Designing a minibinder against an Obtectomera lipocalin-family protein

The surface covered by the binder has a helical stretch rich in methionine, a neighbouring loop carrying two leucines, and strands and loops that mix polar and nonpolar side chains. It belongs to a lipocalin/cytosolic fatty-acid binding domain-containing protein from Obtectomera.

Target sequence, possibly one domain of the protein: MHRGYQSYDLNPQALEKRTILLQPVCSREKVTQLYQDLTKDLLETTFAGKMTSIAGKYQHYKNEDIDDYFSAVGVPYMGRKMMSMSSPLMEISVDGDKMTIKNSSLLRTVENTFKLGEEYVENMPNAKIKSVTTMVNENQIETKSIVEDTGANCGRHYVFTDDECVITLTHEKAATPAKRYFRRVK

Starting binder, 63 residues long: SEREIIQELIEELSKEFDDDHVDDFFDYLESAMNNGVPTPSSIDPDIFDKMMELFEYVLENQA

Folding the sequences together gives this model.
């Protein structure tokens, strides 16, 4: 595993120093190697910066269509009432090729760490929910899930802006999707 | 406040129900919120209904 903080000393100051130190005395072969090294560093920084742009903390503040959605999914009234009172904090972090999404509420904290494009089991003791999360584009991720016991297809689609994350919940039994709104904590 | 209601619910559930049942109940709710679908319930339906009744009681007496 070579995606640590300090595998290259990747801070901007080290990169600038490396460039400055090599200018006066580089042979053509050393210039080629420096170019390749700098190109690799720039690509890694750009990729990490893109995934880091969605990293952060997001405070839930609003739902849309949650009652109709969960009624169709089969959640009883008091369960839907509890959910309307819950405003979790969602934290998204990236470590190399792994993403972690952590949701913290007054009831409990749930955390999933996964590789994009690889199947994982939702981290709940009895969940039996298999999911794959992918980058749709630089500002959107999508989780597609199957409930193993019933075979039901469901999903979560995340749209990120500078200020918000909006999550659309879908389930094969729900004609109307639900939306959950989170404000980015600065 | 919602914080006070939830805290009282946690306290009352812990008094009447075994920790495994309380954990399963919270997993059900958290899966619904986070995954868009509740966990497949392993809780006896009668026990689950009593937990919901307790929540209704807490909500009505804290509102």
């Amino acid at each position: 595993m070579h995606r640590g903080y300090q595998s290259y000393d990747l801070n901007p100051q080290a990169l600038e120093k490396r460039t400055i130190l090599l200018q006066p005395v580089c042979s053509r072969e050393k210039v080629t190697q420096l170019y390749q090294d700098l190109t690799k560093d720039l690509l890694e920084t750009t990729f990490a910066g893109k995934m880091t742009s969605i990293a952060g903390k997001y405070q839930h503040y609003k739902n849309e269509d949650i009652d109709d959605y969960f009624s169709a999914v089969g959640v009883p009234y008091m369960g839907r009432k509890m959910m309307s009172m819950s405003s979790p904090l969602m934290e998204i972090s990236v470590d190399g090729d792994k993403m972690t999404i952590k949701n913290s509420s007054l009831l409990r904290t749930v955390e999933n760490t996964f590789k994009l494009g690889e199947e994982y089991v939702e981290n709940m003791p009895n969940a039996k929910i298999k999911s794959v999360t992918t980058m749709v584009n630089e500002n959107q991720i999508e989780t597609k899930s199957i409930v193993e016991d019933t075979g039901a297809n469901c999903g979560r689609h995340y749209v990120f802006t500078d200020d918000e994350c909006v999550i659309t919940l879908t389930h094969e039994k729900a004609a109307t999707p639900a939306k959950r709104y989170f404000r980015r904590v600065k | 406040s919602e914080r006070e209601i939830i805290q009282e619910l946690i306290e009352e559930l812990s008094k009447e129900f075994d920790d495994d049942h309380v954990d399963d109940f919270f997993d059900y709710l958290e899966s619904a919120m986070n995954n868009g679908v509740p966990t497949p319930s392993s809780i006896d339906p009668d026990i689950f209904d009593k937990m919901m009744e307790l929540f209704e009681y807490v909500l009505e007496n804290q509102a």

The binder's first and third helices lie against the methionine-rich stretch, while helix 2 and the loop after it reach across to the strands. Every mutation is in the binder, and the residues it is described as touching are the target's. All structures and changes in binding described here are predictions, not measurements.

1. What do p.Ser42Gly and p.Phe55Val do to the starting design? Binder Ser42, in the loop, hydrogen-bonds to target Asn126, and Phe55 in helix 3 rests on Met78 and Met82. Result: Predicted binding is improved, and this variant becomes the current lead. Gly42 has no steady contact, Val55 keeps both methionines, and binder Met52 gains Pro76. An aromatic ring seems unnecessary at position 55, though either mutation could explain the gain.

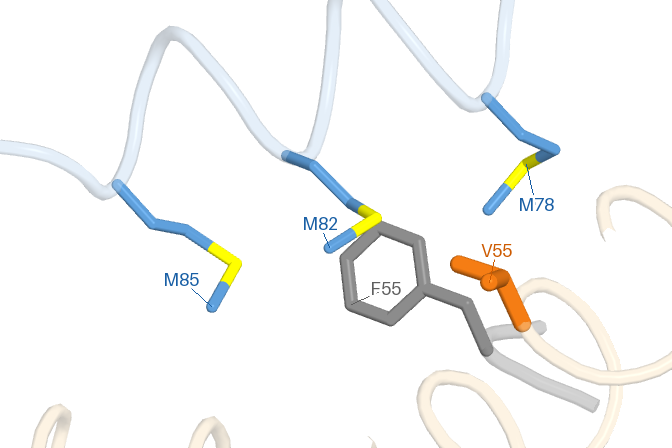
The p.Phe55Val site beside target Met78, Met82 and Met85, with the old side chain gray, the new one orange and target residues blue. Here and below, any dashes link polar atoms that lie close in one sampled model; the description keeps to bonds found in a majority of the models.

2. How do p.Arg3Glu, p.Asn34Val, p.Asn35Val and p.Leu59Ile fare together? Binder Arg3 touches Leu106, and Leu59 touches Lys81 and Met85. In helix 2, Asn34 hydrogen-bonds to Asn103 and, through a backbone contact, Arg156; Asn35 also bonds to Arg156. Result: Predicted binding is essentially unchanged, so the current lead stays. The valines lose those bonds, but Val35 adds Met124 and Ile59 adds Met78, while Glu3 keeps Leu106. Nonpolar packing may offset the lost polar contacts.

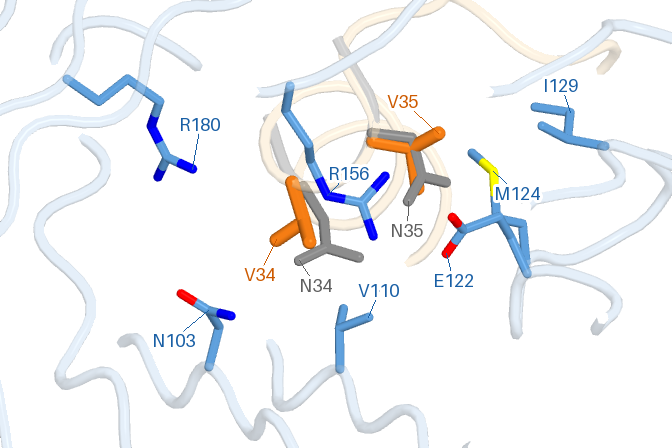
Mutations p.Asn34Val and p.Asn35Val near target Asn103, Glu122, Met124, Ile129 and Arg156.

3. What follows from p.Ile6Thr and p.Asp27Lys? Binder Ile6 in helix 1 contacts Met85, Leu106 and Leu107, while Asp27 in helix 2 forms a salt bridge with Arg108. Result: The pair is predicted to be neutral and is not kept. Thr6 retains only Leu106, and Lys27 lies against Arg108 and Pro125. Tolerance of the charge reversal suggests that this salt bridge contributes little.

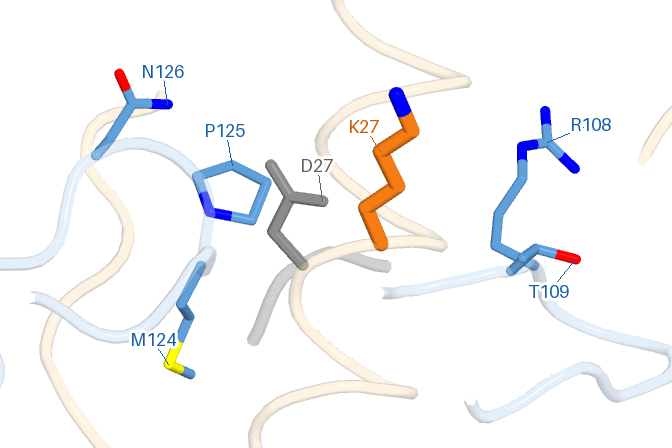
Mutation p.Asp27Lys with target Arg108, Met124, Pro125 and Asn126.

4. What happens with p.Leu29Ser and p.Pro38Ile? Binder Leu29 in helix 2 sits against Gly79, Met82 and Met83, and loop residue Pro38 meets Val73 and Val75. Result: The variant is a far poorer predicted binder and is dropped. It cannot be placed reliably on the target. Serine may leave a hydrophobic patch uncovered, or losing proline may loosen the loop.

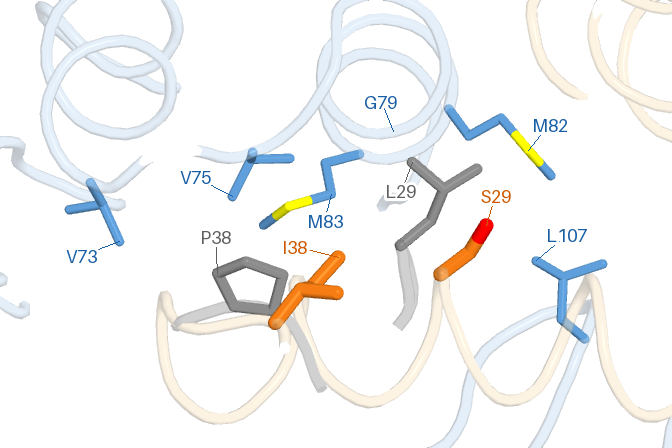
Mutations p.Leu29Ser and p.Pro38Ile with target Val73, Val75, Gly79, Met82 and Met83.

5. How does helix 2 respond to p.Phe26Leu and p.Tyr28Phe? Binder Phe26 touches Met82 and Leu107, and Tyr28 touches Val75. Result: The modelled interaction is about as strong as before, and the current lead stands. Leu26 shifts to Arg108, while Phe28 only grazes Met124 and Pro125. Neither the ring at 26 nor the hydroxyl at 28 appears essential.

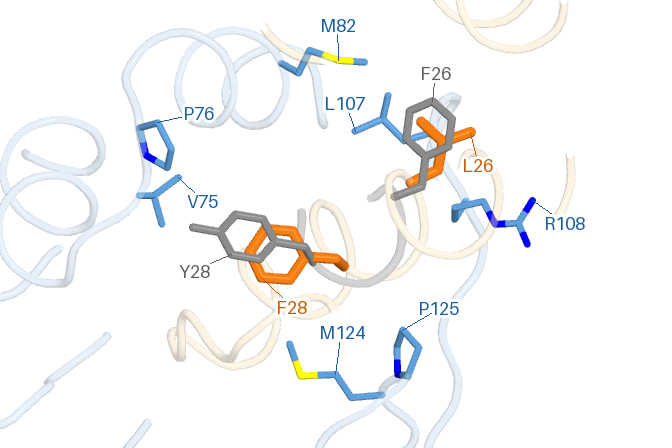
Mutations p.Phe26Leu and p.Tyr28Phe among target Val75, Met82, Leu107, Arg108, Met124 and Pro125.

6. What is the effect of p.Leu9Lys and p.Met52Ile? Binder Leu9 in helix 1 contacts Met82, and Met52 in helix 3 covers Pro76, Met78 and Gly79. Result: Predicted binding is much weaker, and both are discarded. No dependable arrangement of the complex emerges. A charge beside Met82 could be costly, and branched isoleucine may fit less readily than flexible methionine.

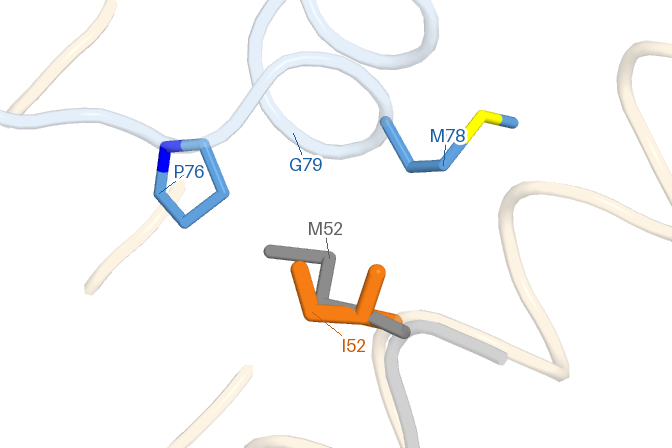
An overlay showing p.Met52Ile at target Pro76, Met78 and Gly79.

7. What comes of p.Ile6Leu and p.Asp27Asn? Binder Ile6 still touches Met85, Leu106 and Leu107, and Asp27 pairs with Arg108. Result: The modelled interaction gets much stronger, and both mutations enter the current lead. Leu6 contacts Met82, Met85, Ser86 and Leu106, while Asn27 keeps Pro125 without the salt bridge. Binder Ile10 gains Leu106 and binder Leu13 gains Met82. Leucine branches farther from the backbone, which may seat helix 1 better, although its effect is not isolated.

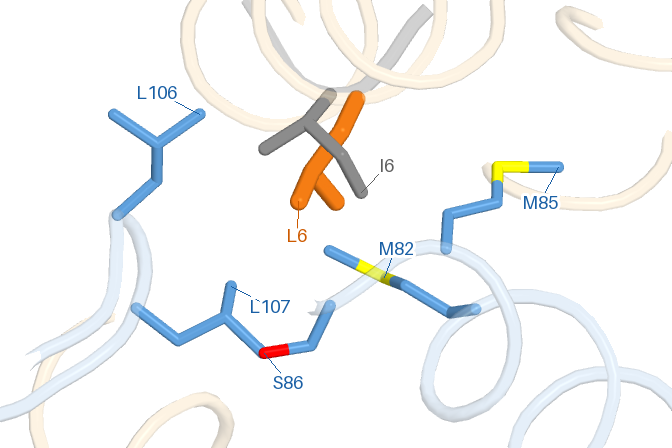
An overlay showing p.Ile6Leu at target Met82, Met85, Ser86, Leu106 and Leu107.

8. How do p.Leu13Tyr and p.Asn34Asp affect the complex? Binder Leu13 in helix 1 rests on Met82, and Asn34 on Asn103. Result: The pair is predicted to be strongly deleterious and is set aside. The binder's position becomes uncertain, so contacts offer no explanation. Tyrosine might crowd Met82, or aspartate might bring a charge into a partly buried site.

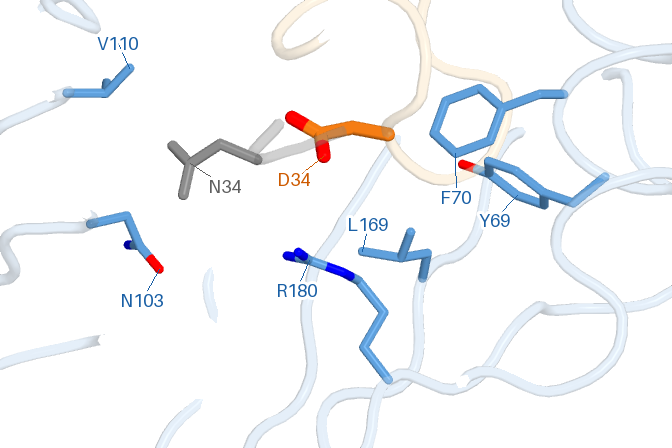
An overlay showing p.Asn34Asp near target Tyr69, Asn103, Val110 and Arg180.

9. What do p.Asp24Ser and p.Met33Leu change? In helix 2, Asp24 has no lasting target contact, whereas Met33 reaches Phe70, Met83 and Arg180. Result: This variant is a better predicted binder and becomes the current lead. Leu33 keeps those partners and adds Ile66, while Ser24 also lacks a steady partner. Leucine plausibly fits this largely hydrophobic pocket better, but removing the charge at 24 could also matter.

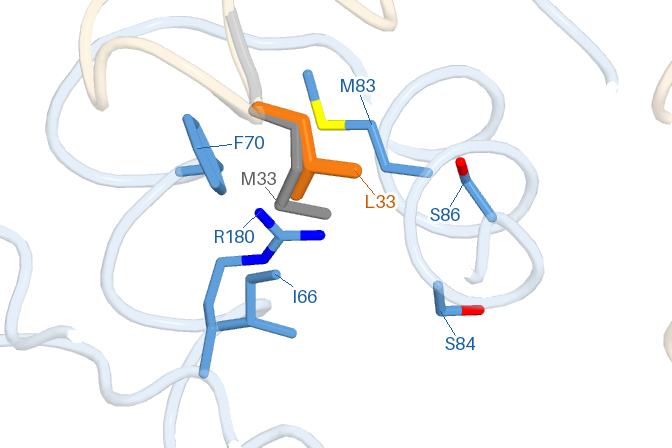
Mutation p.Met33Leu among target Ile66, Phe70, Met83 and Arg180.

10. Where do p.Leu29Val and p.Glu30Lys take the design? Binder Leu29 contacts Gly79, Met82 and Met83. Glu30 hydrogen-bonds to Ser86 and Ser105 and lies against Arg108 and Val110. Result: Predicted binding is sharply reduced, and neither is kept. The model finds no convincing placement. Valine may be too short for the methionine patch, while lysine could lose the serine bonds and repel Arg108.

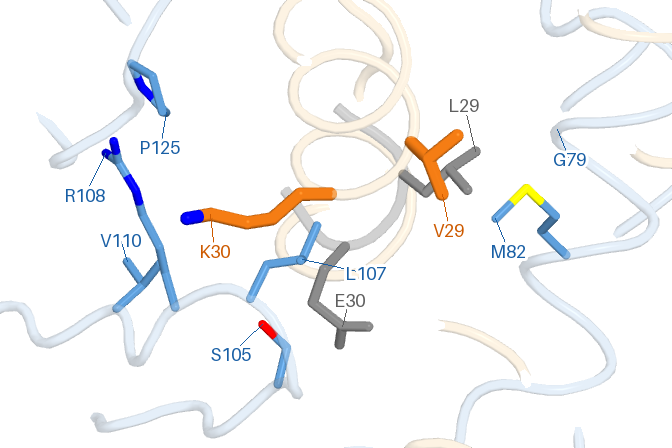
Mutations p.Leu29Val and p.Glu30Lys with target Gly79, Met82, Ser105 and Arg108.

11. How do p.Phe26Leu and p.Tyr28Phe behave in the current lead? Binder Phe26 now touches Met82, Leu107 and Arg108, and Tyr28 brushes Gly74, Val75 and Pro76. Result: As in round 5, predicted binding is about the same, and the pair is not adopted. Leu26 keeps Leu107 and Arg108, and Phe28 has no stable contact. Gains along helix 1, including binder Leu9 meeting Met85, may balance the losses.

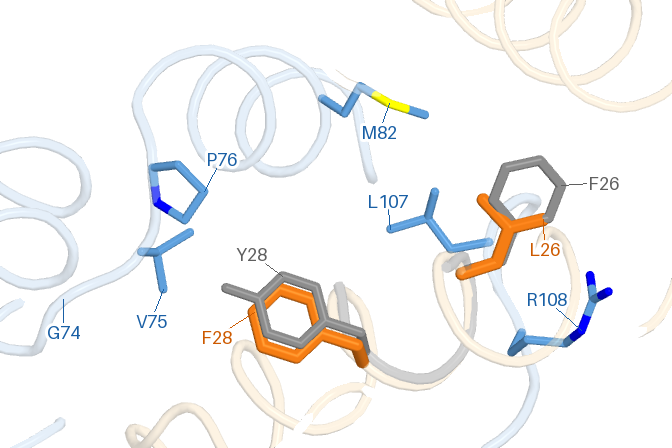
Mutations p.Phe26Leu and p.Tyr28Phe beside target Val75, Pro76, Met82, Leu107 and Arg108.

12. What happens with p.Tyr28Arg and p.Pro40Gly? Binder Tyr28 lightly touches Gly74 through Pro76, while loop residue Pro40 rests on Asn126 and makes a backbone hydrogen bond to it. Result: The modelled interaction gets much weaker, so the current lead is retained. No trustworthy bound structure is obtained. Glycine may make the loop too mobile, or arginine may be ill suited to its nonpolar neighbours.

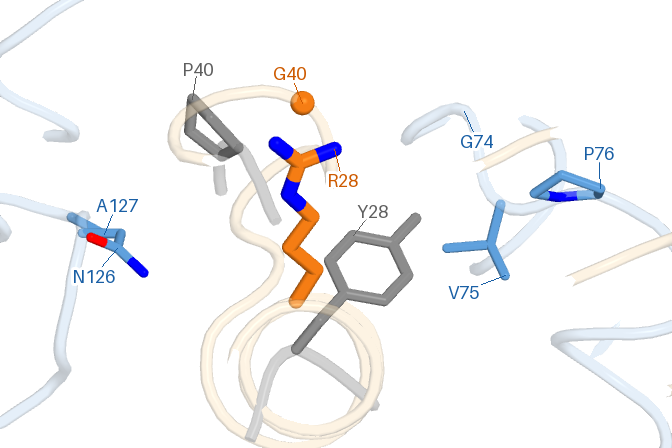
Mutations p.Tyr28Arg and p.Pro40Gly with target Val75, Pro76, Asn126 and Ala127.

13. What is the effect of p.Asn34Ile and p.Thr39Val? Binder Asn34 hydrogen-bonds to Asn103. In the loop, Thr39 touches Met124 and Ala127 and bonds to the backbone of Pro125. Result: The combination is predicted to be neutral and is not carried forward. Both hydrogen bonds disappear, but Ile34 still touches Asn103 and Val39 adds Ile129. These sites appear to accept packing in place of hydrogen bonding.

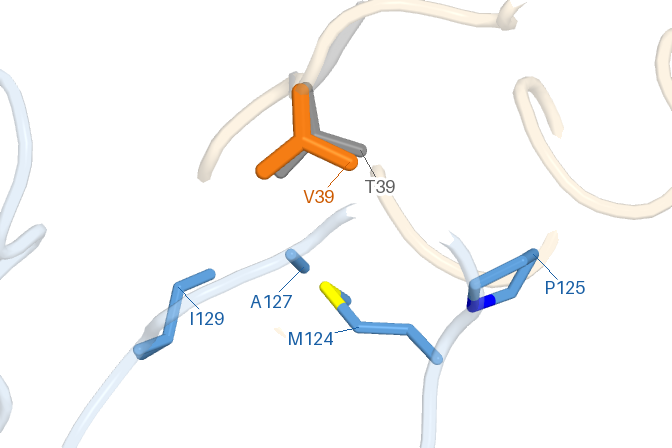
Mutation p.Thr39Val beside target Met124, Pro125, Ala127 and Ile129.

14. How do p.Leu6Ile and p.Leu33Tyr fare? Binder Leu6 contacts Met82, Met85 and Leu106, and Leu33 contacts Ile66, Phe70, Met83 and Arg180. Result: The variant is a much poorer predicted binder and is rejected. Ile6 loses both methionines, and binder Ile10 and Leu13 lose the contacts gained in round 7. Tyr33 leaves Ile66 but hydrogen-bonds to target His60 and the Ser86 backbone. Those bonds apparently cannot make up for a bulky ring, looser helix 1 packing, or both.

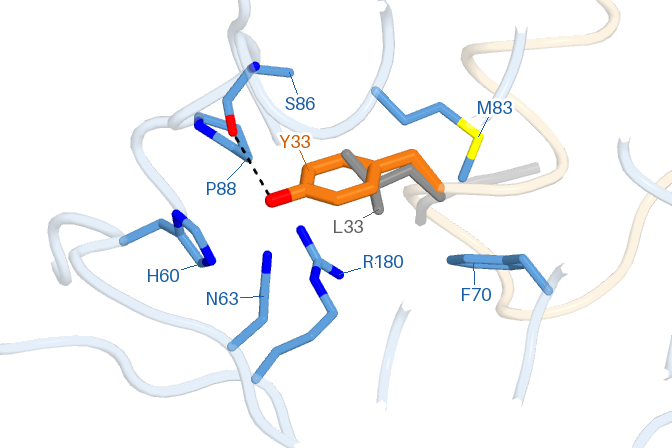
Mutation p.Leu33Tyr among target His60, Phe70, Met83, Ser86, Pro88 and Arg180.

15. What follows from p.Ile5Leu, p.Phe26Leu, p.Val37Glu and p.Thr39Val? Binder Ile5 touches Met85, and Phe26 touches Met82, Leu107 and Arg108. In the loop, Val37 meets Cys154 and His171, and Thr39 meets Met124, Pro125 and Ala127. Result: Predicted binding is stronger, and all four join the current lead. Leu5 keeps Met85, Leu26 keeps Leu107, and Val39 contacts Ala127 and Ile129. The longer Glu37 adds Val147, Ala152 and a hydrogen bond to His171. It is a plausible contributor, since the mutations at 26 and 39 appear in neutral rounds, but it is not tested alone.

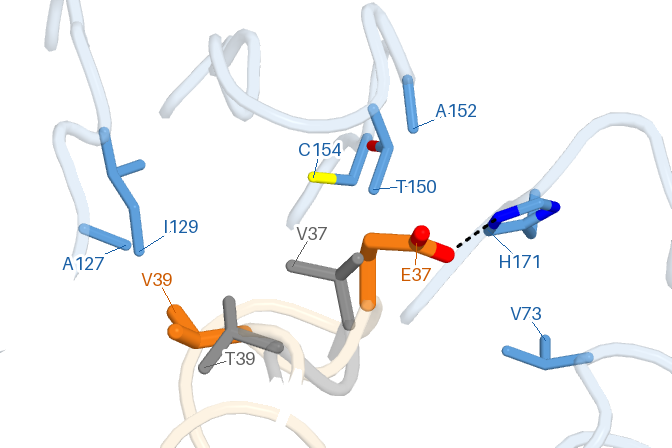
Mutations p.Val37Glu and p.Thr39Val with target Ala127, Ile129, Ala152, Cys154 and His171.

16. What do p.Leu33Gly and p.Glu37Asp do? Binder Leu33 now rests on Met83 and Arg180, while Glu37 spans Val147, Ala152, Cys154 and His171. Result: Predicted binding is greatly reduced, and the current lead stays. Gly33 scarcely reaches the target, and Asp37 touches only Ile129. Glycine probably empties the pocket and may destabilize the helix, while aspartate seems too short to reach His171.

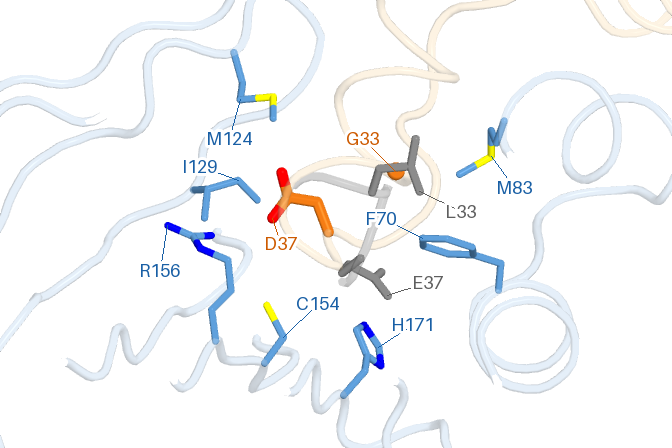
Mutations p.Leu33Gly and p.Glu37Asp with target Phe70, Met83, Ile129, Cys154 and His171.

17. How does the interface respond to p.Leu6Phe and p.Leu33Phe? Binder Leu6 touches Met82, Met85, Ser86, Leu106 and Leu107, and Leu33 touches Met83 and Arg180. Result: The pair is predicted to be highly deleterious and is dropped. Phe6 keeps most partners and Phe33 adds Ser86 and Pro88, but binder Ile10 loses Leu106 and binder Leu13 loses Met82. As in round 14, added bulk may disturb the seating of helix 1.

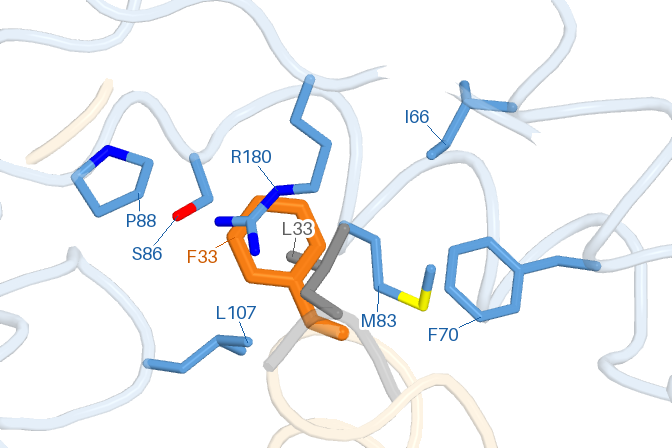
Mutation p.Leu33Phe among target Phe70, Met83, Ser86, Pro88 and Arg180.

18. What comes of p.Leu26Glu and p.Glu37Gln? Binder Leu26 lies against Leu107, and Glu37 hydrogen-bonds to His171 beside Val147, Ala152 and Cys154. Result: Predicted binding is weaker, and neither is kept. Glu26 still touches Leu107, and Gln37 keeps the His171 bond but loses Ala152. The cost may come from placing a charge against leucine, from removing one at 37, or from both.

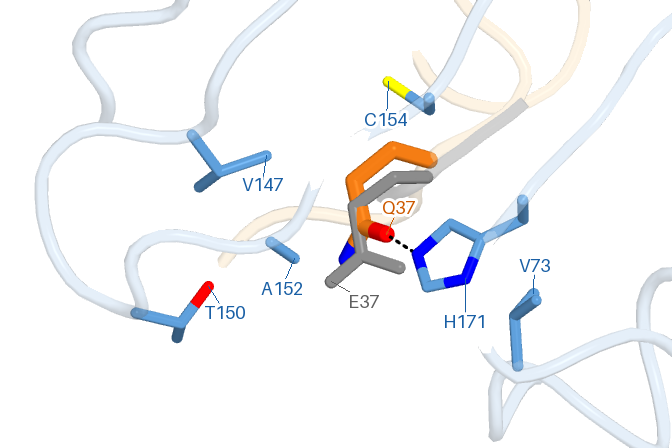
Mutation p.Glu37Gln beside target Val147, Ala152, Cys154 and His171.

The best design overall comes from round 15 and is a far better predicted binder than the start, with a confidently modelled interface. It carries p.Ile5Leu, p.Ile6Leu, p.Asp24Ser, p.Phe26Leu, p.Asp27Asn, p.Met33Leu, p.Val37Glu, p.Thr39Val, p.Ser42Gly and p.Phe55Val.

Final sequence: SERELLQELIEELSKEFDDDHVDSFLNYLESALNNGEPVPSGIDPDIFDKMMELVEYVLENQA

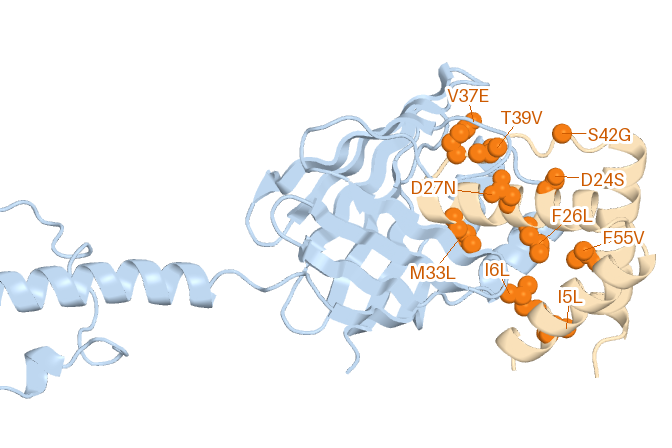
The whole final complex, with the target pale blue, the binder pale orange and side chains that differ from the start as orange spheres.

Against this target, the predictions favor medium-sized aliphatic side chains over the methionine-rich surface. Leucine suits binder position 6, between target Met82, Met85 and Leu106, and position 33, against Met83 and Arg180. Among polar residues, they favor glutamate at 30, near Ser105 and Arg108, and at 37, where it reaches His171. They also support keeping binder Leu9, Leu13, Leu29, Met52 and the loop prolines at 38 and 40. Because every round combines mutations, these assignments remain inferences.

There is more latitude elsewhere: position 27 needs no salt bridge, 26 accepts leucine or phenylalanine, and 34 and 39 tolerate branched nonpolar residues. The predictions argue against aromatic rings or glycine at 33, shorter side chains at 29, aspartate at 37, lysine at 30, and new charges at 9, 26 or 28, beside the target's nonpolar patches.